Q: The target is a DUF1508 domain-containing protein, with this sequence: MGKFAIKPTNDGKYMFNLIANNNQVICTSQTYTSVANCKVGAESVRKNCAVDVEDQTVEGYEVLKNPKYEMYTDAGGKYRFRLKASNGEIVAASQAYADKASCLKGIRSIGSHAPDAEIVVIEPEE

The starting nanobody, numbered sequentially along its chain, is: QVQLQESGGGSVQAGGSLTLSCAASGYTEGIILYGWFRQAPGKENEGVAAIDVFDGSPTYADSVKGRFTISRDNAKDTVYLRMNSLKPEDTAIYYCASQNMFGGDPSKYDYWGQGTQVTVSS

The two are predicted to dock like this:
């Protein structure tokens, strides 16, 4: 059972990580001004996690309509994905992957964890 | 918003060493990648080195492998470029850049510093 872990950021906002059963971070959210808004963001990942992948690493790739995953190479040449909601907002982004197959497994991991993931709020240590 | 400030540039003889620093401030939790770039007169801007924020893995341009080392001080949001065995062709303006996980262009660096000059004389 995965979880959406909400925690504070240094600039006084909130973010979440979607964490797999093995405690690996699958994806990370943008910042939100409140815990309530952060929860809405987590629900957006849950709602949109089973959408098609736009593979931007292929020359001449077909641009898909939102919502979608965008798989791309980051500025350092590693593979990453982003999840876009229907309004085009990026609701989740991944860590780096060394190859496309691993990146696609990360996308599948969102689909297997997000639907049932519990939302928890992580208290900061003193 | 992220602000980047480079320091450590200067003049050095061929074979010498310099260490550049890049201090990041603002929303630094969103940074996924730091990069060093350089632009020599009459040349295109080129990537020199990059470091992944979460796993610390570095990448280097072929022209600097074995001579340059990128590293990061997580506690201070500072990235370093240690440049050894400097050659005249390393003369350039060096820029620190960062990619944010939610930046507009997912394949490009989102924030750039002002640059610091490195001059290597023969």
């Amino acid at each position: 059972m995965g979880k959406f872990a909400i925690k504070p950021t240094n600039d006084g906002k909130y973010m979440f990580n979607l964490i797999a059963n093995n405690n690996q971070v699958i994806c990370t959210s943008q910042t939100y001004t409140s815990v309530a808004n952060c929860k809405v963001g987590a629900e957006s990942v849950r709602k949109n996690c089973a959408v098609d992948v736009e593979d931007q690493t292929v020359e001449g790739y077909e641009v898909l309509k939102n919502p979608k995953y965008e798989m791309y190479t980051d500025a350092g040449g590693k593979y990453r994905f982003r999840l876009k909601a229907s309004n085009g907002e990026i609701v989740a982004a991944s860590q780096a992957y060394a190859d496309k197959a691993s990146c696609l497994k990360g996308i599948r991991s969102i689909g297997s964890h997000a639907p049932d993931a519990e939302i928890v709020v992580i208290e900061p240590e003193e | 918003q992220v602000q980047l400030q480079e320091s450590g540039g200067g003049s050095v003889q061929a074979g010498g060493s310099l260490t550049l620093s890049c201090a990041a401030s603002g929303y630094t939790e969103g940074i996924i990648l730091y990069g060093w770039f350089r632009q020599a007169p009459g040349k295109e801007n080129e990537g020199v080195a990059a470091i992944d924020v979460f796993d610390g893995s570095p990448t280097y341009a072929d022209s600097v492998k074995g001579r340059f080392t990128i590293s990061r001080d997580n506690a201070k949001d500072t990235v370093y470029l240690r440049m050894n065995s400097l050659k005249p062709e390393d003369t350039a303006i060096y820029y620190c850049a960062s990619q944010n996980m939610f930046g507009g262009d997912p394949s490009k660096y989102d924030y750039w510093g002002q640059g610091t000059q490195v001059t290597v004389s023969s």

A: All structures and changes in binding discussed here are computed, and none has been checked by measurement.

Q: What does L33R do in the binder's CDR1, where Leu33 rests against the target's Ala75?

A: The mutant is a better predicted binder and becomes the working design. Arg33 lies against the target's Gly76, in the same loop as Ala75. It forms no salt bridge, so the benefit may come from how its long side chain fits that loop.

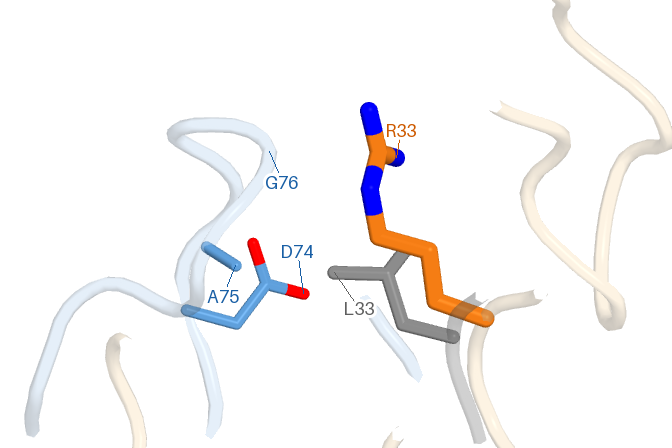
L33R beside target Asp74, Ala75 and Gly76, with the old side chain gray, the new one orange and the target blue. Only one of the repeated predictions is pictured each time, with dashes for its possible hydrogen bonds; only those that persist from model to model count as bonds in the text.

Q: Asn100, in the binder's CDR3, has no lasting contact with the target. What about N100S?

A: It is expected to reduce affinity and is dropped. Ser100 makes no steady contact either. The binder's Arg33 gains the target's Ala75, but its Phe102 loses the target's Ala92, which suggests an indirect effect through the shape of CDR3.

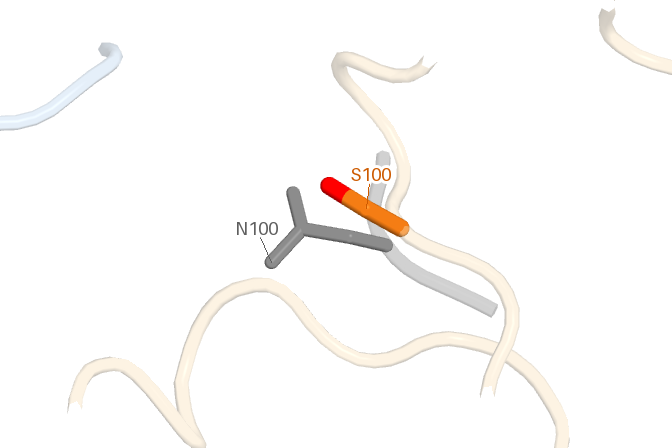
N100S, with no target residue near enough to draw.

Q: The binder's Tyr27 touches target Thr9 and Thr31 and hydrogen-bonds to the Ser29 backbone, while Phe54 in CDR2 meets target Gln95. How does Y27H/F54L fare?

A: This is a far poorer predicted binder, and it is discarded. No reliable binding pose emerges. Histidine may be too short to replace tyrosine's hydrogen bond, but the two mutations cannot be separated here.

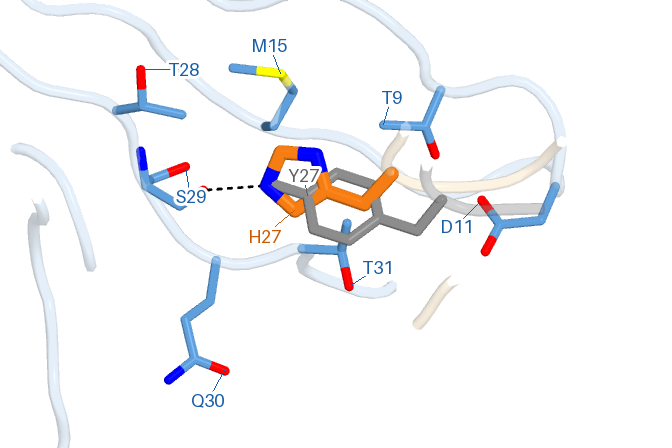
Y27H near target Thr9, Ser29 and Thr31.

Q: And S57Q/P106F? The binder's Ser57 hydrogen-bonds to target Lys78, and Pro106 sits on target Tyr72, with a backbone hydrogen bond to Ala75.

A: Affinity is expected to fall sharply, so the working design stands. The mutant's placement is too uncertain to read contacts from. Trading a compact, rigid proline for a bulky aromatic could disturb CDR3, though the longer glutamine may also contribute.

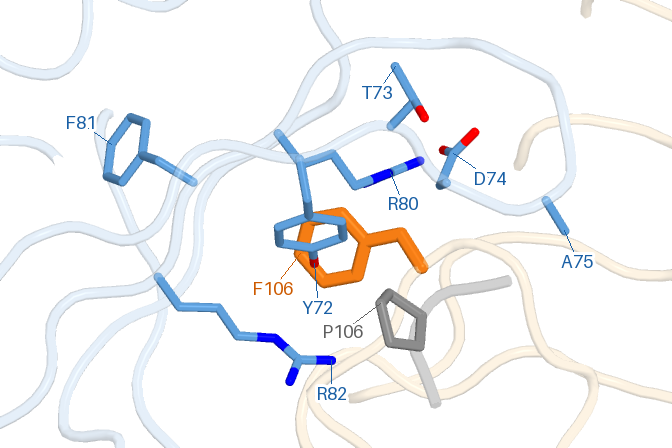
P106F near target Tyr72, Ala75 and Arg82.

Q: In CDR3, Gln99 only grazes the target's Asp74 and Ala75, and Asp110 has no steady contact. What comes of Q99E/D110N?

A: The pair is expected to enhance affinity, and both mutations are kept. Glu99 settles against Asp74 and Ala75 and hydrogen-bonds to the Ala75 backbone, while Asn110 stays out of contact. The binder's Arg33 also gains Ala75, and its Ser107 bonds to the target's Thr73 backbone. A closer fit to this region may outweigh the repulsion between Glu99 and Asp74.

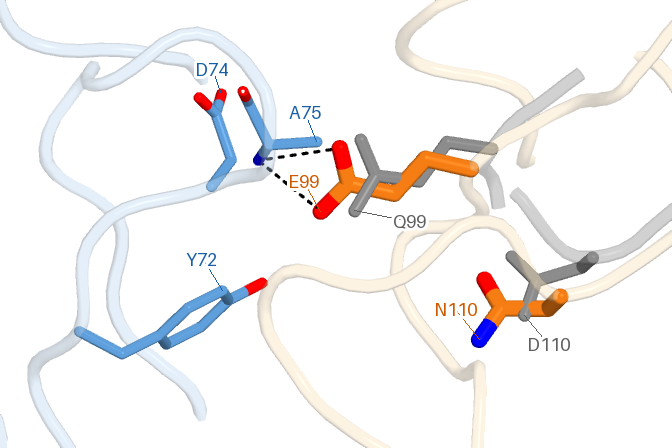
Q99E/D110N, with target Tyr72, Asp74 and Ala75.

Q: What happens with F54E/G104Y? The binder's Phe54 leans on target Gln95, and Gly104 brushes target Arg82.

A: Predicted binding is essentially unchanged, and neither mutation is kept. Glu54 hydrogen-bonds to the target's Ala96 backbone, Tyr104 finds no partner, and the binder's Pro106 gains Arg82. These gains may be cancelled as the binder's Asp52 loses its salt bridge to target Arg80 and Phe102 loses target Ala92.

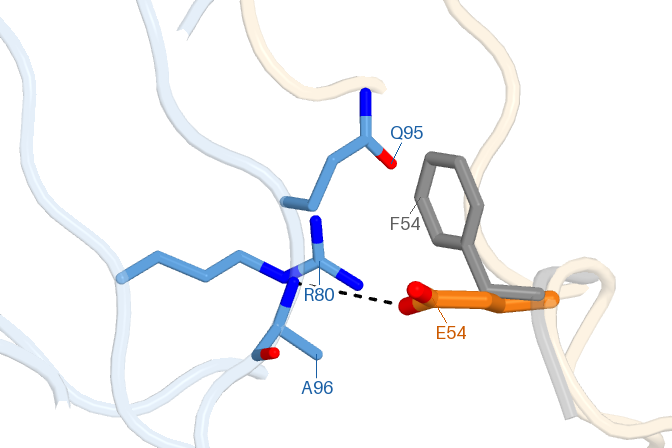
F54E near target Arg80, Gln95 and Ala96.

Q: The binder's Ile32 lies against target Arg80, and Glu99 holds target Asp74 and Ala75. What does I32D/E99T give?

A: A much poorer predicted binder, which is set aside. It has no dependable pose. Aspartate might seem a natural partner for Arg80, but it removes a nonpolar surface and adds charge near Asp74. Threonine may also be too short to reach the Ala75 backbone.

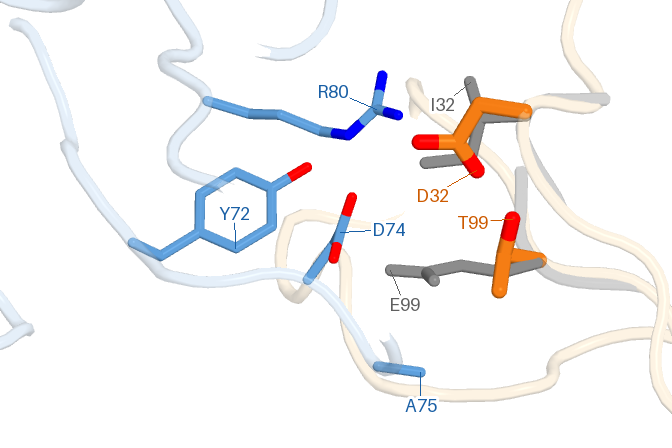
I32D/E99T near target Asp74, Ala75 and Arg80.

Q: Consider P58T/S107G. Pro58 in CDR2 has no steady contact, while Ser107 in CDR3 touches target Asp74 and bonds to the Thr73 backbone.

A: This mutant is a better predicted binder and takes over as the working design. Thr58 remains out of contact, Gly107 merely skims the target from Tyr72 to Ala75, and the binder's Asp52 loses its salt bridge to target Arg80. The contacts do not explain the gain.

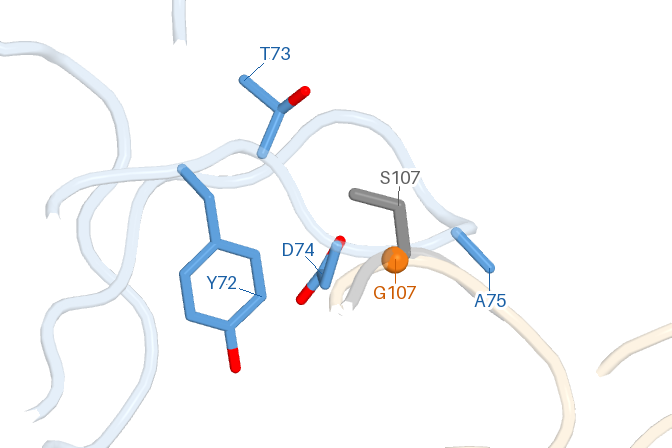
S107G beside target Tyr72, Thr73, Asp74 and Ala75.

Q: The binder's Arg33 now covers target Ala75 and Gly76, and Asn100 lightly touches target Arg82. What is the effect of R33S/N100I?

A: It is expected to reduce affinity greatly and is not adopted. Ser33 loses hold of the target loop, while Ile100 still only grazes Arg82. The binder's Asp52 and Ser57 regain bonds to target Arg80 and Lys78, respectively, without making up the difference. Lost reach at 33 is a plausible cause, though Ile100 may share the blame.

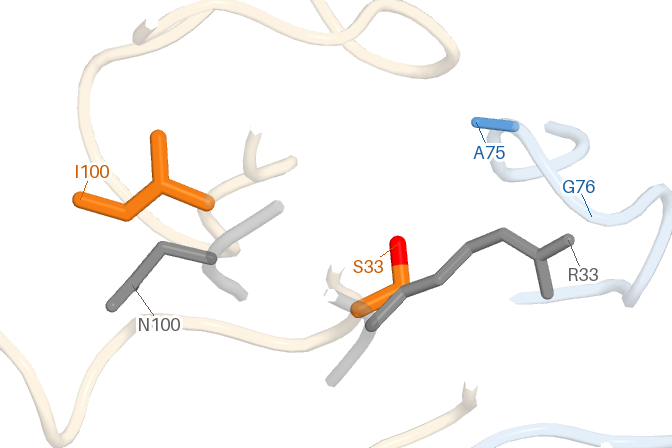
R33S/N100I, with target Ala75 and Gly76.

Q: Asp52 in CDR2 forms a salt bridge with target Lys78 but also sits near the like-charged Asp74. What does D52Q do?

A: This single mutation makes a far poorer predicted binder, so Asp52 stays. No trustworthy pose is found. A short acidic side chain facing the target's Lys78 and Arg80 probably matters more than relief from repulsion by Asp74.

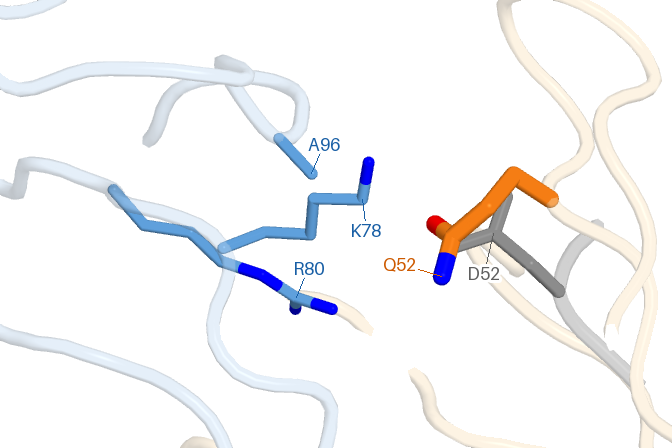
D52Q near target Lys78, Arg80 and Ala96.

Q: By now the binder's Phe54 makes only slight contact with target Gln95. How about F54G?

A: Removing the ring is expected to enhance affinity, and Gly54 joins the working design. It has no steady contact itself, but the binder's Phe102 gains target Thr28. The ring apparently contributed little, and its removal may let the loops settle more comfortably.

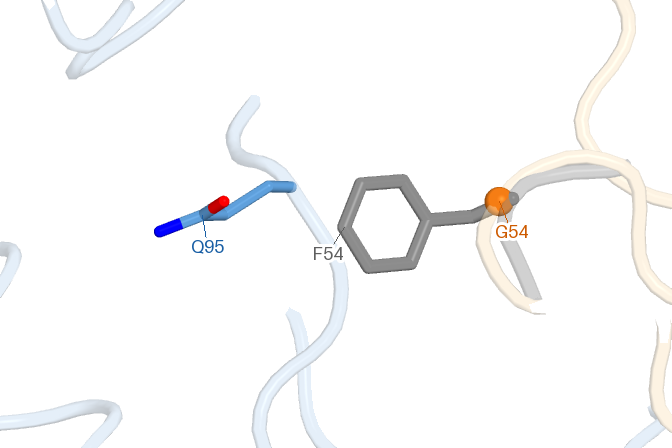
F54G beside target Gln95.

Q: What about N100S/D105R in CDR3? Asn100 just brushes target Arg82, and Asp105 has no lasting contact.

A: The result is a better predicted binder, and both mutations are carried forward. Neither new residue holds the target. The binder's Glu29 gains a hydrogen bond to target Asn10, while Phe102 loses target Thr28 and Ala92. N100S alone was unfavorable earlier, so it is tempting to credit Arg105, but the rest of the binder has changed too and the cause remains open.

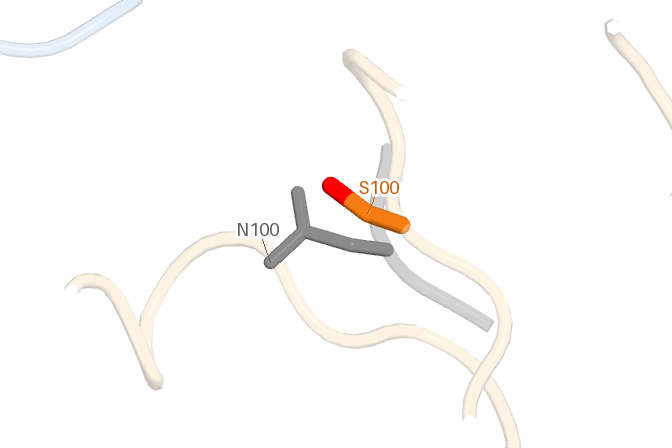
N100S, with no target residue within drawing range.

Q: The backbone of the binder's Gly103 hydrogen-bonds to target Arg82. What follows from G103S?

A: Affinity is expected to drop, and glycine stays. Ser103 keeps the hydrogen bond, so lost contacts are not the explanation. The loop may need a backbone shape that glycine adopts more easily.

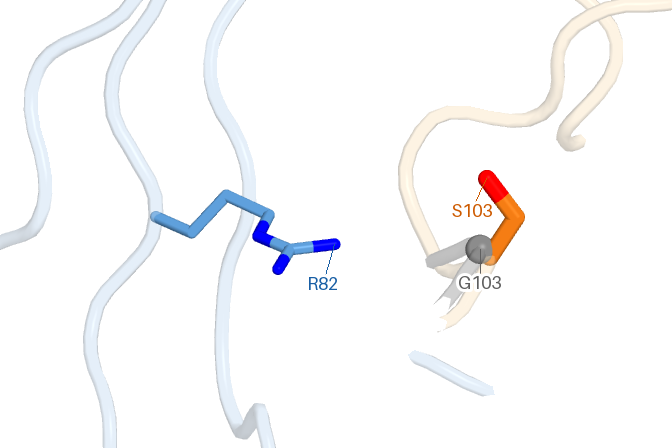
G103S beside target Arg82.

Q: The binder's Tyr27 touches target Thr9, Gln30 and Thr31 and bonds to the Ser29 backbone, while Asp52 pairs with target Lys78. How does Y27L/D52E compare?

A: It is a poorer predicted binder and is left behind. Leu27 only grazes Thr31, and Glu52 gives up the salt bridge for a faint touch on target Gly76. The binder's Glu29 also loses target Thr9 and Asn10 and ends up near the like-charged Asp11. Tyrosine may help position CDR1, and charge alone seems insufficient at 52.

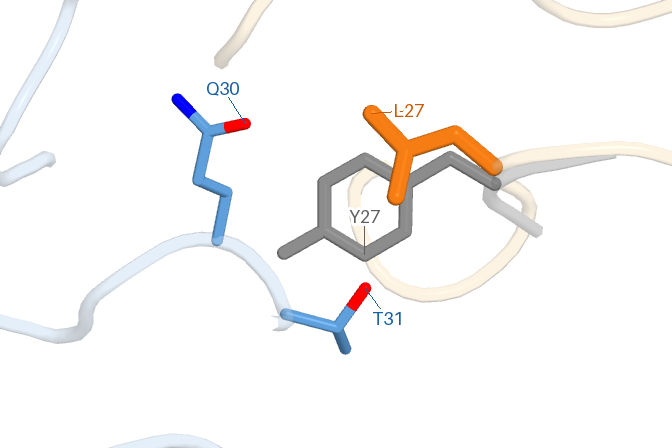
Y27L near target Gln30 and Thr31.

Q: And I32L/F102K? The binder's Ile32 meets target Asp74 and Arg80, and Phe102 nestles among target Ser29, Gln30, Ile90 and Ala93.

A: A large loss of affinity is expected, so the working design is unchanged. The mutant cannot be placed with confidence. A charged lysine likely suits this partly nonpolar patch badly, though leucine's different branching at 32 could also matter.

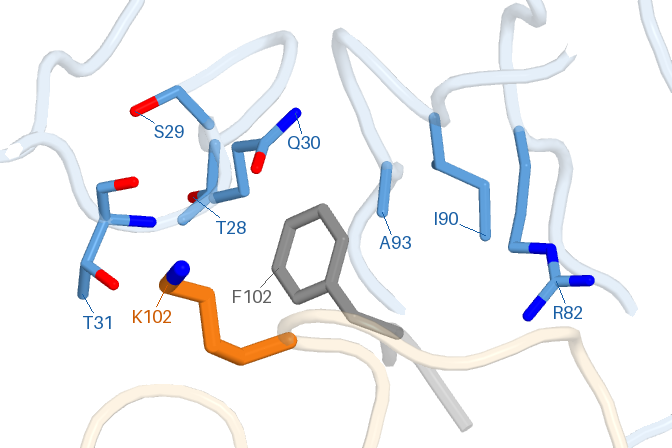
F102K among target Ser29, Gln30, Ile90 and Ala93.

Q: What does Y27H/G103F do, given the binder's Tyr27 contacts with target Thr9 and Ser29 through Thr31, and Gly103's bond to target Arg82?

A: It is expected to reduce affinity and is not kept. His27 and Phe103 barely reach Thr31 and Arg82, respectively. The binder's Ser100 and Gly104 backbones bond to Arg82 instead, and Phe102 replaces Met101 against target Thr28, suggesting that CDR3 shifts. Glu29 also loses contacts with target Asn10, as it did when Tyr27 was last replaced.

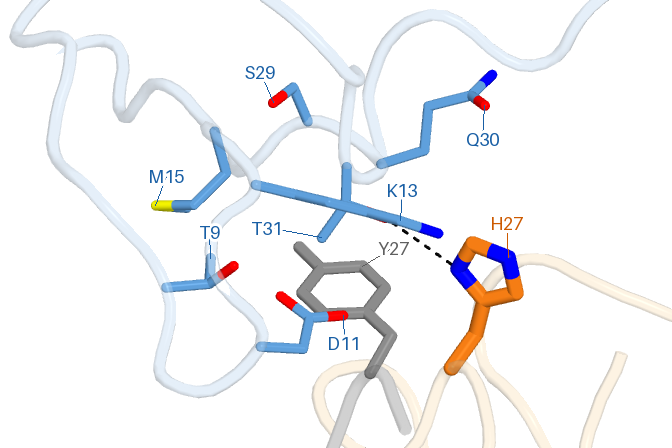
Y27H near target Thr9, Ser29, Gln30 and Thr31.

Q: The binder's Ile32 lies on target Asp74 and Arg80, and Pro106 on target Tyr72 and Arg82. What about I32D/P106E?

A: The mutant is a much poorer predicted binder and is dropped. It yields no credible pose. Both mutations put acids near target arginines, yet the nonpolar contacts they replace seem more valuable. Their separate costs are unknown.

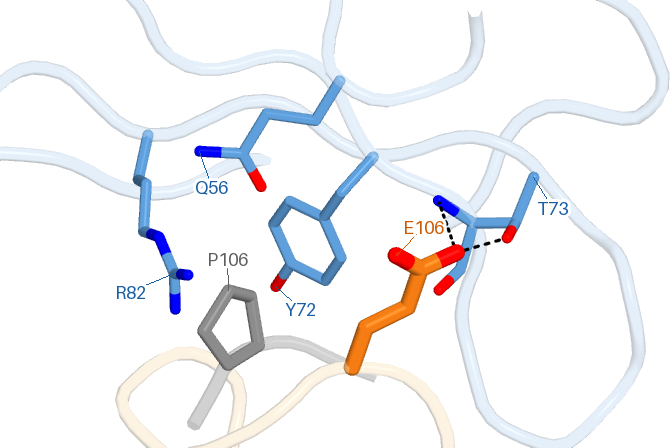
P106E near target Tyr72, Thr73 and Arg82.

Q: How does G103T affect the binder, where Gly103 has its backbone bond to target Arg82?

A: It is expected to reduce affinity steeply, and Gly103 remains. Thr103 loses the hydrogen bond and only skims Arg82. Together with the serine and phenylalanine mutants, this suggests the position tolerates side chains poorly.

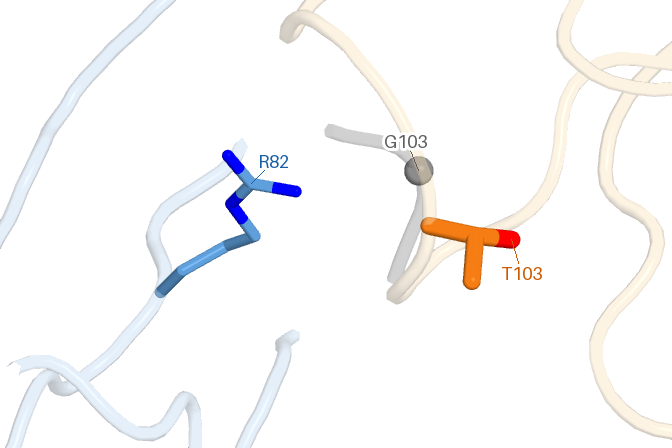
G103T beside target Arg82.

Q: Which design comes out best overall?

A: The working design carrying L33R/F54G/P58T/Q99E/N100S/D105R/S107G/D110N, a far better predicted binder than the start, with a confidently modelled interface. Its sequence is: QVQLQESGGGSVQAGGSLTLSCAASGYTEGIIRYGWFRQAPGKENEGVAAIDVGDGSTTYADSVKGRFTISRDNAKDTVYLRMNSLKPEDTAIYYCASESMFGGRPGKYNYWGQGTQVTVSS

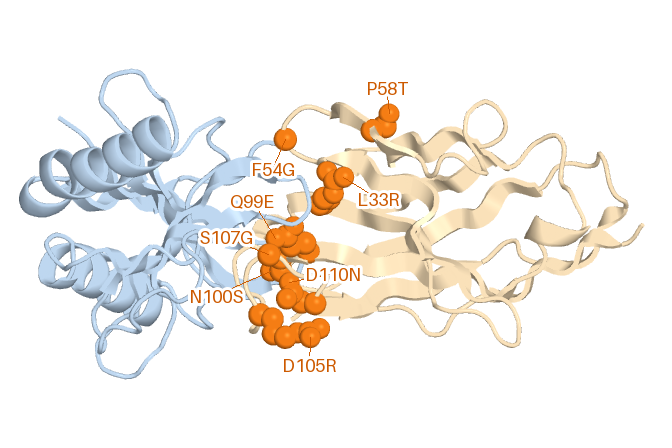
The final complex, with the target pale blue, the binder pale orange and the side chains that differ from the start as orange spheres.

Q: What does this target want from a binder?

A: In CDR1, the predictions favor Tyr27 and Glu29 against the target's Thr9, Asn10 and Ser29 through Thr31, nonpolar Ile32 against Asp74 and Arg80, and a long arginine at 33 over Ala75 and Gly76. In CDR2, they favor the short acid Asp52, which joins Asp55 at the target's Lys78, and glycine over phenylalanine at 54.

In CDR3, the favored design has Glu99 and Tyr109 at the target's Ala75, hydrophobic Met101 and Phe102 on the patch around Thr28, Ile90 and Ala93, and compact Pro106 against Tyr72. The backbones of Met101 and Gly103 hydrogen-bond to the target's Arg82.

The predictions argue most directly against adding a side chain at 103 or swapping Asp52 for glutamine. They also disfavor replacing Tyr27, shortening Arg33, or putting charges at 32, 102 or 106, although that evidence comes from paired mutations.